Side-chain requirements for a minibinder against halobacterial ThiS

A tyrosine on a β-strand was the most distinctive residue of the site examined on ThiS, a sulfur carrier protein from Halobacteria. An isoleucine and an arginine lay beside it, with a short helix and the C-terminal tail nearby.

The target sequence was: MATIKLPAVLVGGSATSEVDVAGDTVRELFENHADEHGPELKDSVLEDGEIKEFINVYVEGTPVESVTAEVPEDAQVRVIPAASGGR

The starting design, a helical minibinder of 92 residues, was: MSPEIRAELEEMIEFLAENMLRNLVEAGDIENLEEKLEELKRELRKYAKALHKFYKGKVEDDDLKELLRMAEKYFNIYKEIAKRELEEIRNQ

Here is the predicted structure of the unmutated complex.
């Protein structure tokens, strides 16, 4: 299980939340989150199965470039809007 | 901005500051350190501006000054930590 820290702006909430989700890759985490909690986060982060340019995903403090990035057990995953995205 | 949104933005800015400066220490790159630090500071300020823009509708125009103060605050905290850690590595 990994813990995803979610900004309110991406999930339509009023405060930051944390959610435990199963998955071995970034793609699996967002897909499994969508299966359990609805499509809103996945649709905010991914476009055509790839991470959007204006979204940064961090796994254990390291930015990832691809949805295929591995997610260790008990990893902290953060989603943060990006200043420059993939520029 | 609401207290909840302020806390969320501050936490993001602190995370970004801590993260960039920890990565600097882990890379061990001390060549042109002061120049690299100024580059990272500019990057954090760009992040603060982007966050302000992204939170349109939840923050006001005047909140940008506070986000830039947060960026300055946390950058300086983690810069001093990073400089101490790099000096300790250098002295081993």
């Amino acid at each position: 299980m990994a813990t995803i820290k979610l900004p309110a702006v991406l999930v339509g909430g009023s405060a930051t939340s944390e959610v435990d989700v199963a998955g071995d890759t970034v793609r699996e985490l967002f897909e499994n989150h969508a299966d359990e909690h609805g499509p809103e986060l996945k649709d905010s982060v991914l476009e055509d199965g790839e991470i959007k340019e204006f979204i940064n995903v961090y796994v254990e403090g390291t930015p990832v470039e691809s949805v295929t990035a591995e997610v260790p057990e008990d990893a902290q995953v953060r989603v943060i809007p990006a200043a420059s995205g993939g520029r | 901005m609401s207290p909840e949104i302020r806390a969320e933005l501050e936490e993001m800015i602190e995370f970004l500051a801590e993260n960039m400066l920890r990565n600097l220490v882990e890379a061990g790159d001390i060549e042109n350190l002061e120049e690299k630090l100024e580059e990272l500071k500019r990057e954090l300020r760009k992040y603060a501006k982007a966050l302000h823009k992204f939170y349109k509708g939840k923050v006001e125009d005047d909140d940008l000054k506070e986000l830039l103060r947060m960026a300055e605050k946390y950058f300086n905290i983690y810069k001093e930590i990073a400089k101490r850690e790099l000096e300790e590595i250098r002295n081993q």

On the binder's first helix, Glu8 hydrogen-bonded to target Ala8 and Thr16, Glu11 paired with target Lys5, and Met12, Phe15, Leu16 and Asn19 covered a target surface that included Pro7, Tyr58 and Ile80. The second helix lay against target Val9, Leu10 and the tail from Pro81 to Ala83. Each step introduced substitutions into the best design so far and was judged against it. All structures and effects described here were predicted by models, and none was tested by experiment.

The first step, Phe15→Arg in the binder's first helix, was predicted to diminish binding. The phenylalanine had rested against target Tyr58, Arg78 and Ile80, whereas the arginine variant could not be placed on the target with confidence. A positive charge was probably ill suited to a largely hydrophobic patch that already held an arginine.

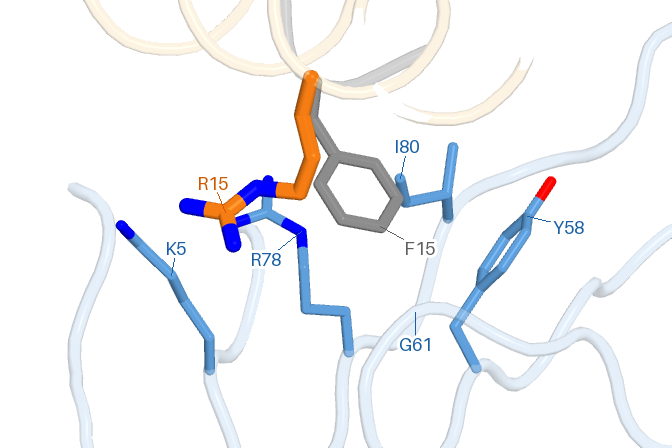
Phe15→Arg is laid onto the earlier design's pose, with the old side chain in gray, the new one in orange, and target residues including Tyr58, Arg78 and Ile80 in blue. The close-ups each come from a single predicted structure, whose polar contacts are dashed; the text counts only contacts that most of the models share.

With Tyr47→Gln, in the second helix, the modelled interface improved greatly. The tyrosine had packed against target Ala82 and Ala83, while the glutamine only grazed target Asn56, Tyr58 and Ala82. Binder Leu51, however, gained contact with Ala82, suggesting that the smaller, flexible side chain let the target's tail settle differently against the helix. Gln47 was carried forward.

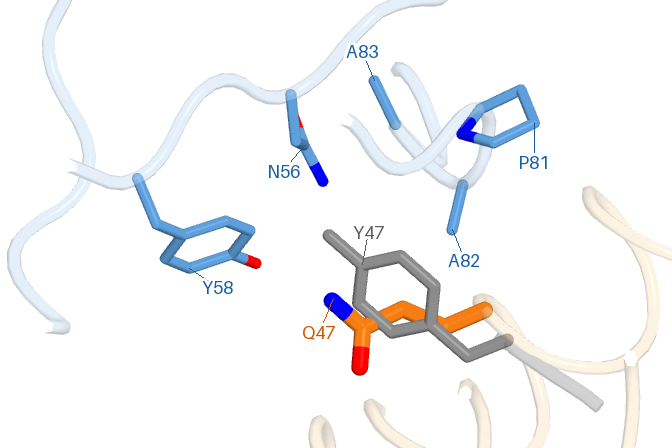
Tyr47→Gln is shown with target Asn56, Tyr58, Ala82 and Ala83.

Tyr55→Trp, further along the same helix, was expected to reduce affinity sharply. Either ring contacted target Val9, but Lys58 in the adjoining binder loop lost its own contact with that valine. The larger indole may have displaced its neighbour without finding a new partner, and Tyr55 was retained.

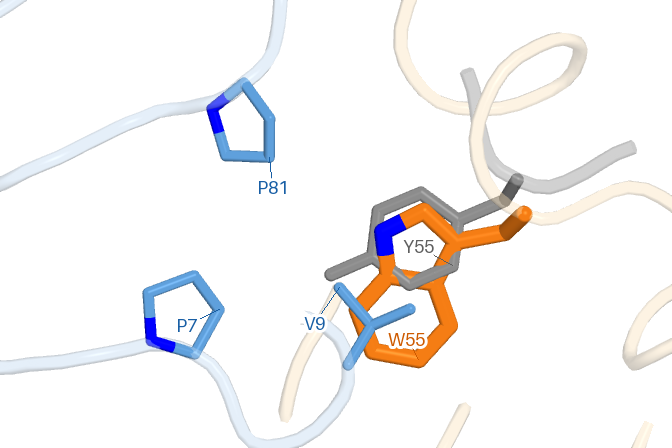
Tyr55→Trp is shown beside target Pro7, Val9 and Pro81.

The next step combined Lys46→Thr/Leu51→Arg in the second helix, and the modelled interface deteriorated severely. Position 46 merely brushed the target's tail in either form. Arg51 exchanged the leucine's packing against target Pro81 and Ala82 for a hydrogen bond to the Pro81 backbone. Although binder Ala50 gained contact with target Ala83, binder Leu16, Phe54 and Lys58 parted from target Ile80, Leu10 and Val9, respectively. A charge in this nonpolar region was the likelier cause, though the substitutions were not tested separately.

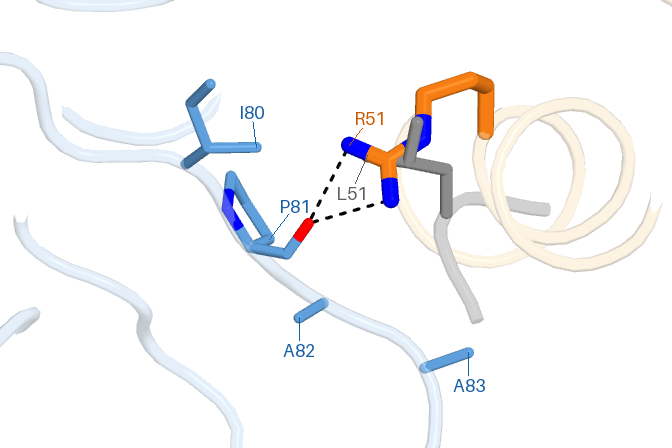
Leu51→Arg is shown with target Ile80, Pro81, Ala82 and Ala83.

Gln47→Trp/Leu51→Ile was predicted to diminish binding. The tryptophan made only glancing contact with target Tyr58 and Gly85, and the isoleucine scarcely reached target Pro81 and Ala82, where leucine had packed. Branching closer to the backbone may have cost position 51 its fit, but the tryptophan could also have contributed.

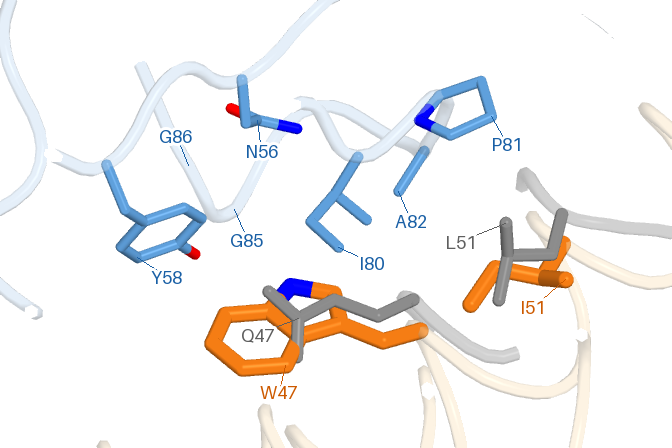
Gln47→Trp/Leu51→Ile is shown with target residues including Tyr58, Pro81, Ala82 and Gly85.

At the same positions, Gln47→Phe/Leu51→Phe left predicted binding essentially unchanged. Phe47 lay against target Ala82, and Phe51 contacted target Ile80 and Ala82 in place of Pro81 and Ala82. The region thus appeared to accept this pair of aromatic rings without benefiting from them, and the best design so far kept Gln47 and Leu51.

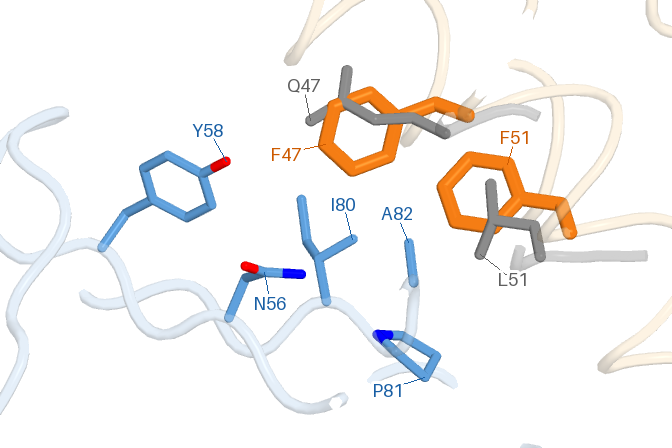
Gln47→Phe/Leu51→Phe is shown near target Asn56, Tyr58, Ile80, Pro81 and Ala82.

Under Asn23→Asp/Leu51→Phe, the modelled interface deteriorated. Position 23, in the first helix, lost its faint contact with target Gly61, while Phe51 settled on target Ile80 and Pro81. Binder Glu4 and Phe15 gained packing against target Ala15 and Gly61, respectively, and binder Glu8 gained a hydrogen bond to the target Thr16 backbone, but binder Lys58 left target Val9. Since Phe51 had been tolerated alongside Phe47, suspicion fell on the aspartate, although the different pairing left this uncertain.

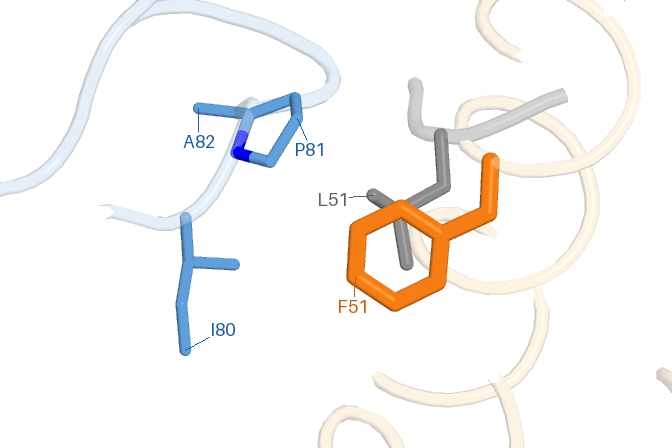
Leu51→Phe is shown against target Ile80, Pro81 and Ala82.

Glu8→Ile, early in the first helix, was expected to reduce affinity substantially. The glutamate had packed against target Pro7 and Ala8 and hydrogen-bonded to the Ala8 backbone and to target Thr16. Isoleucine, whose side chain cannot form such bonds, kept only the Ala8 packing. Binder Tyr55 gained target Pro81, but binder Leu51 and Phe54 lost target Ala82 and Val9, respectively, suggesting that the glutamate helped position the whole binder.

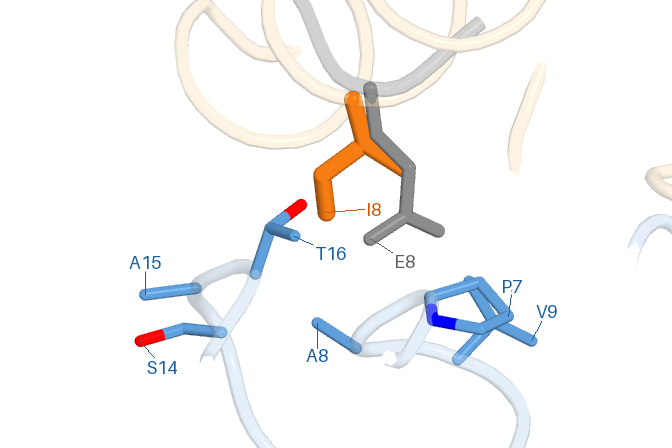
Glu8→Ile is shown with target residues including Pro7, Ala8 and Thr16.

Leu51→Asp was predicted to diminish binding greatly. Where leucine had lain against target Pro81 and Ala82, the aspartate variant had no reliable bound arrangement. Burying a carboxylate against proline and alanine would strip it of water without supplying a countercharge, an explanation consistent with the earlier Arg51 variant.

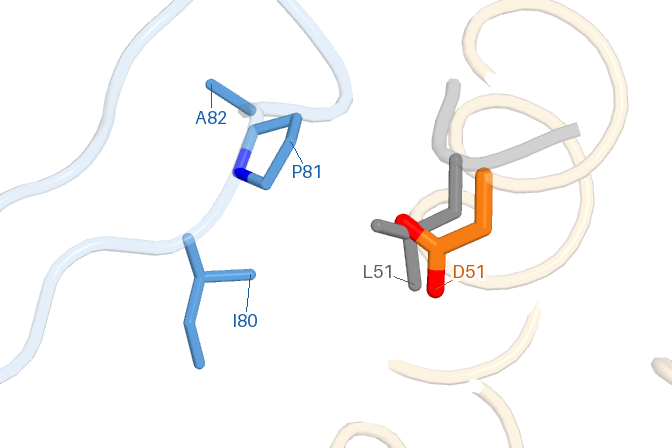
Leu51→Asp is shown beside target Ile80, Pro81 and Ala82.

With Lys83→Arg, in the binder's third helix, the modelled interface improved. Neither residue made a persistent contact with the target, so the contacts did not explain the gain. Arg83 joined Gln47 in the best design so far.

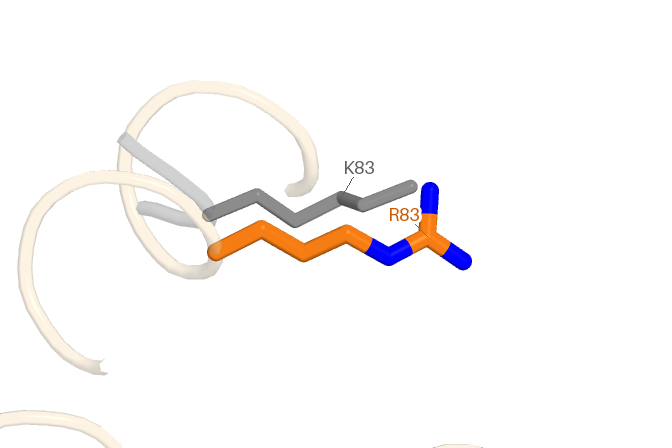
Lys83→Arg is shown with no target residue close enough to be drawn.

The following step, Glu8→Leu, was expected to reduce affinity markedly. The glutamate had engaged target Pro7, Ala8 and Thr16, but with leucine no dependable placement of the binder emerged. Leucine is well suited to helices, so this result and that of isoleucine pointed to the missing hydrogen bonds more than to helix stability.

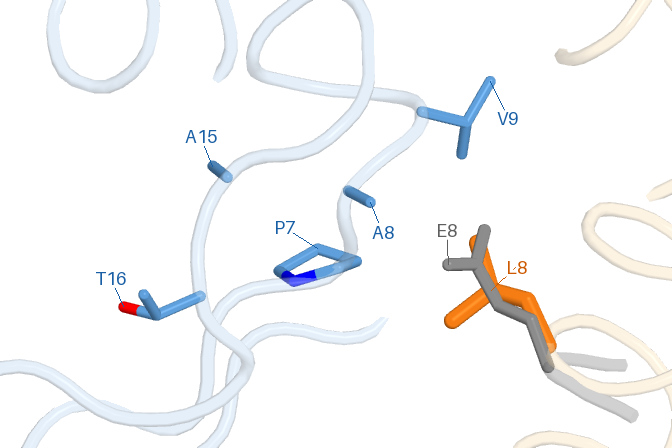
Glu8→Leu is shown with target Pro7, Ala8, Val9, Ala15 and Thr16.

Asn19→Gln/Arg22→Pro, both in the first helix, caused the modelled interface to deteriorate greatly. Gln19 still touched target Gly61 but lacked the asparagine's hydrogen bond to its backbone, and Pro22 lost the arginine's marginal contact with the same glycine. Binder Glu11 and Met12 gained packing against target Lys5 and Pro81, respectively, while binder Gln47 lost a contact it had by then made with target Ala82. The lost bond, proline's tendency to disrupt helices, or both could have been responsible.

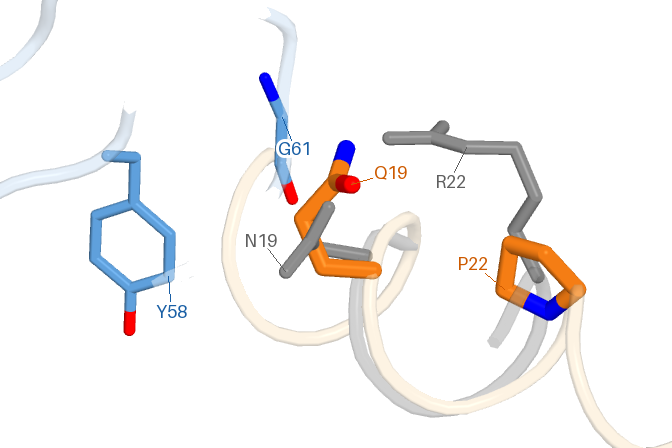
Asn19→Gln/Arg22→Pro is shown near target Tyr58 and Gly61.

Glu11→Asp, also in the first helix, was predicted to boost binding. The glutamate at this stage formed salt bridges with target Lys5 and Arg78, and the aspartate preserved them. The unchanged partners offered no direct explanation, though a shorter side chain may have sacrificed less freedom of movement in holding its charge there. Asp11 was carried forward.

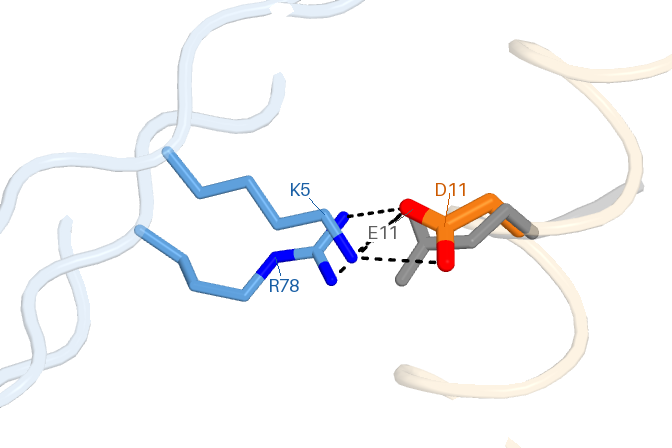
Glu11→Asp is shown with target Lys5 and Arg78.

The same shortening one turn away, Glu8→Asp, was expected to reduce affinity sharply. In the best design so far, Glu8 hydrogen-bonded to the backbones of target Ala8, Val9 and Thr16 and to the Thr16 side chain. Aspartate kept the packing against target Pro7 and Ala8 and lost only the bond to the Thr16 backbone. The glutamate's extra reach was perhaps needed to span the target's helix and loop without strain.

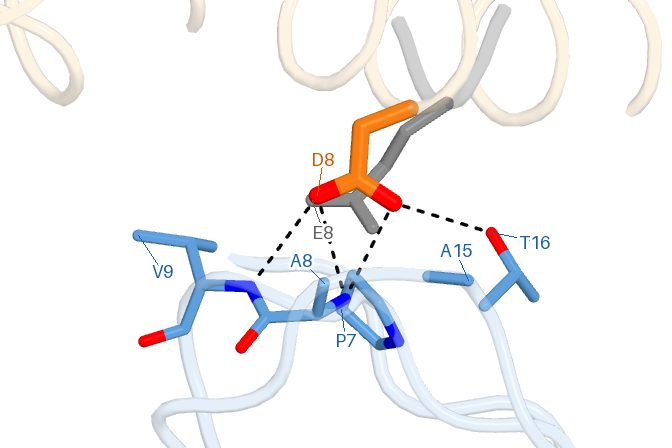
Glu8→Asp is shown among target Pro7, Ala8, Val9, Ala15 and Thr16.

After Asn23→Leu/Asn76→Asp, the modelled interface improved. Leu23 lightly touched target Pro63 as well as Gly61, whereas position 76, in the third helix, had no lasting target contact before or after. Leucine may have supplied a little nonpolar cover or stabilized the first helix, but neither substitution could be credited alone. Both were kept.

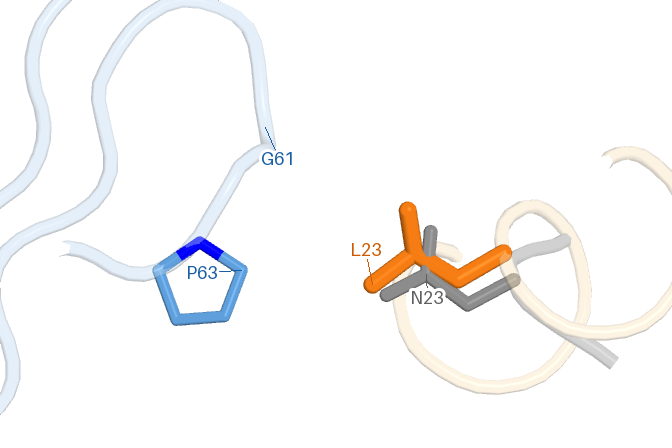
Asn23→Leu is shown beside target Gly61 and Pro63.

Leu16→Phe, in the middle of the first helix, was predicted to diminish binding. Both side chains rested on target Tyr58 and Ile80, but binder Gln47 lost its packing against target Ala82. The ring gained no new partner and may have crowded the neighbouring helix, so Leu16 remained.

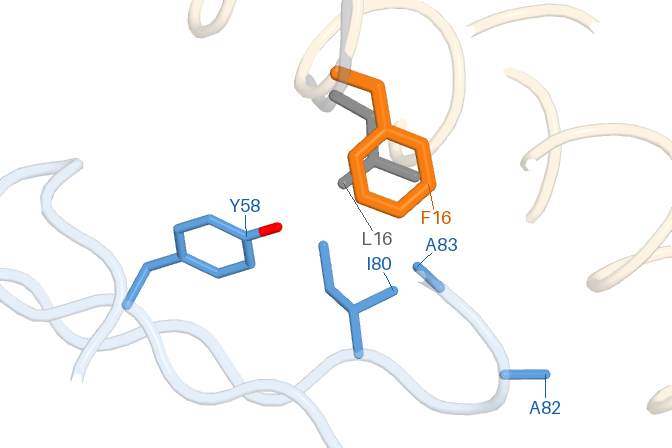
Leu16→Phe is shown with target Tyr58, Ile80, Ala82 and Ala83.

With Phe15→Glu, the modelled interface deteriorated severely. The glutamate formed a salt bridge with target Arg78 and still packed against it and Ile80, but no longer contacted target Tyr58. Binder Asn19 gained contact with that tyrosine and lost its hydrogen bond to the target Gly61 backbone. Even a complementary charge apparently could not replace the ring's broad nonpolar surface.

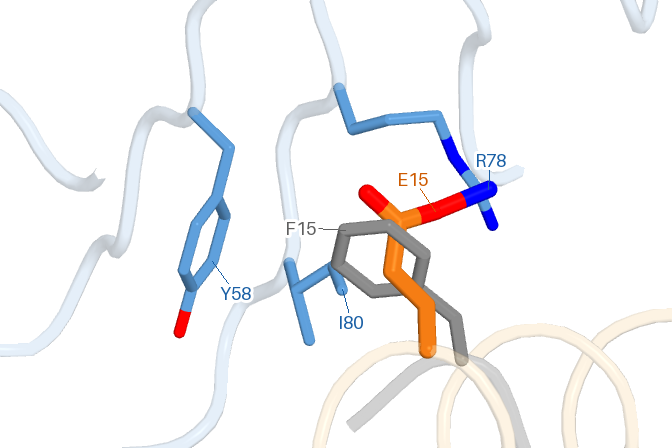
Phe15→Glu is shown against target Tyr58, Arg78 and Ile80.

The best design overall carried Glu11→Asp/Asn23→Leu/Tyr47→Gln/Asn76→Asp/Lys83→Arg, which together were expected to enhance affinity greatly over the starting design.

Its sequence was: MSPEIRAELEDMIEFLAENMLRLLVEAGDIENLEEKLEELKRELRKQAKALHKFYKGKVEDDDLKELLRMAEKYFDIYKEIARRELEEIRNQ

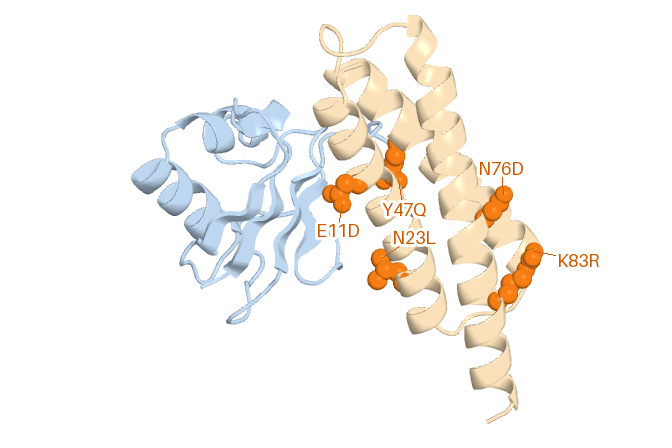
The final complex is shown with the target in pale blue, the binder in pale orange, and the side chains that differ from the start as orange spheres.

Taken together, the predictions favored a nonpolar centre flanked by precisely sized polar side chains. On the binder's first helix, they favored glutamate at position 8 for hydrogen bonds to target Ala8 and Thr16, and aspartate at position 11 for salt bridges with target Lys5 and Arg78. Met12, an aromatic Phe15 and an aliphatic Leu16 covered the target surface formed by Pro7, Tyr58 and Ile80, while Asn19 bonded to the target Gly61 backbone. On the second helix, glutamine was preferred to tyrosine at position 47, and a hydrophobic residue at position 51 suited target Pro81 and Ala82. Binder Ala50 against target Ala82, and binder Phe54, Tyr55 and Lys58 around target Val9, completed a confidently modelled interface.

The predictions disfavored a charge of either sign at binder positions 15 and 51, a shorter or nonpolar side chain at position 8, and the bulkier rings tried at positions 16 and 55. Proline within the first helix was probably also best avoided, although it was examined only alongside another substitution.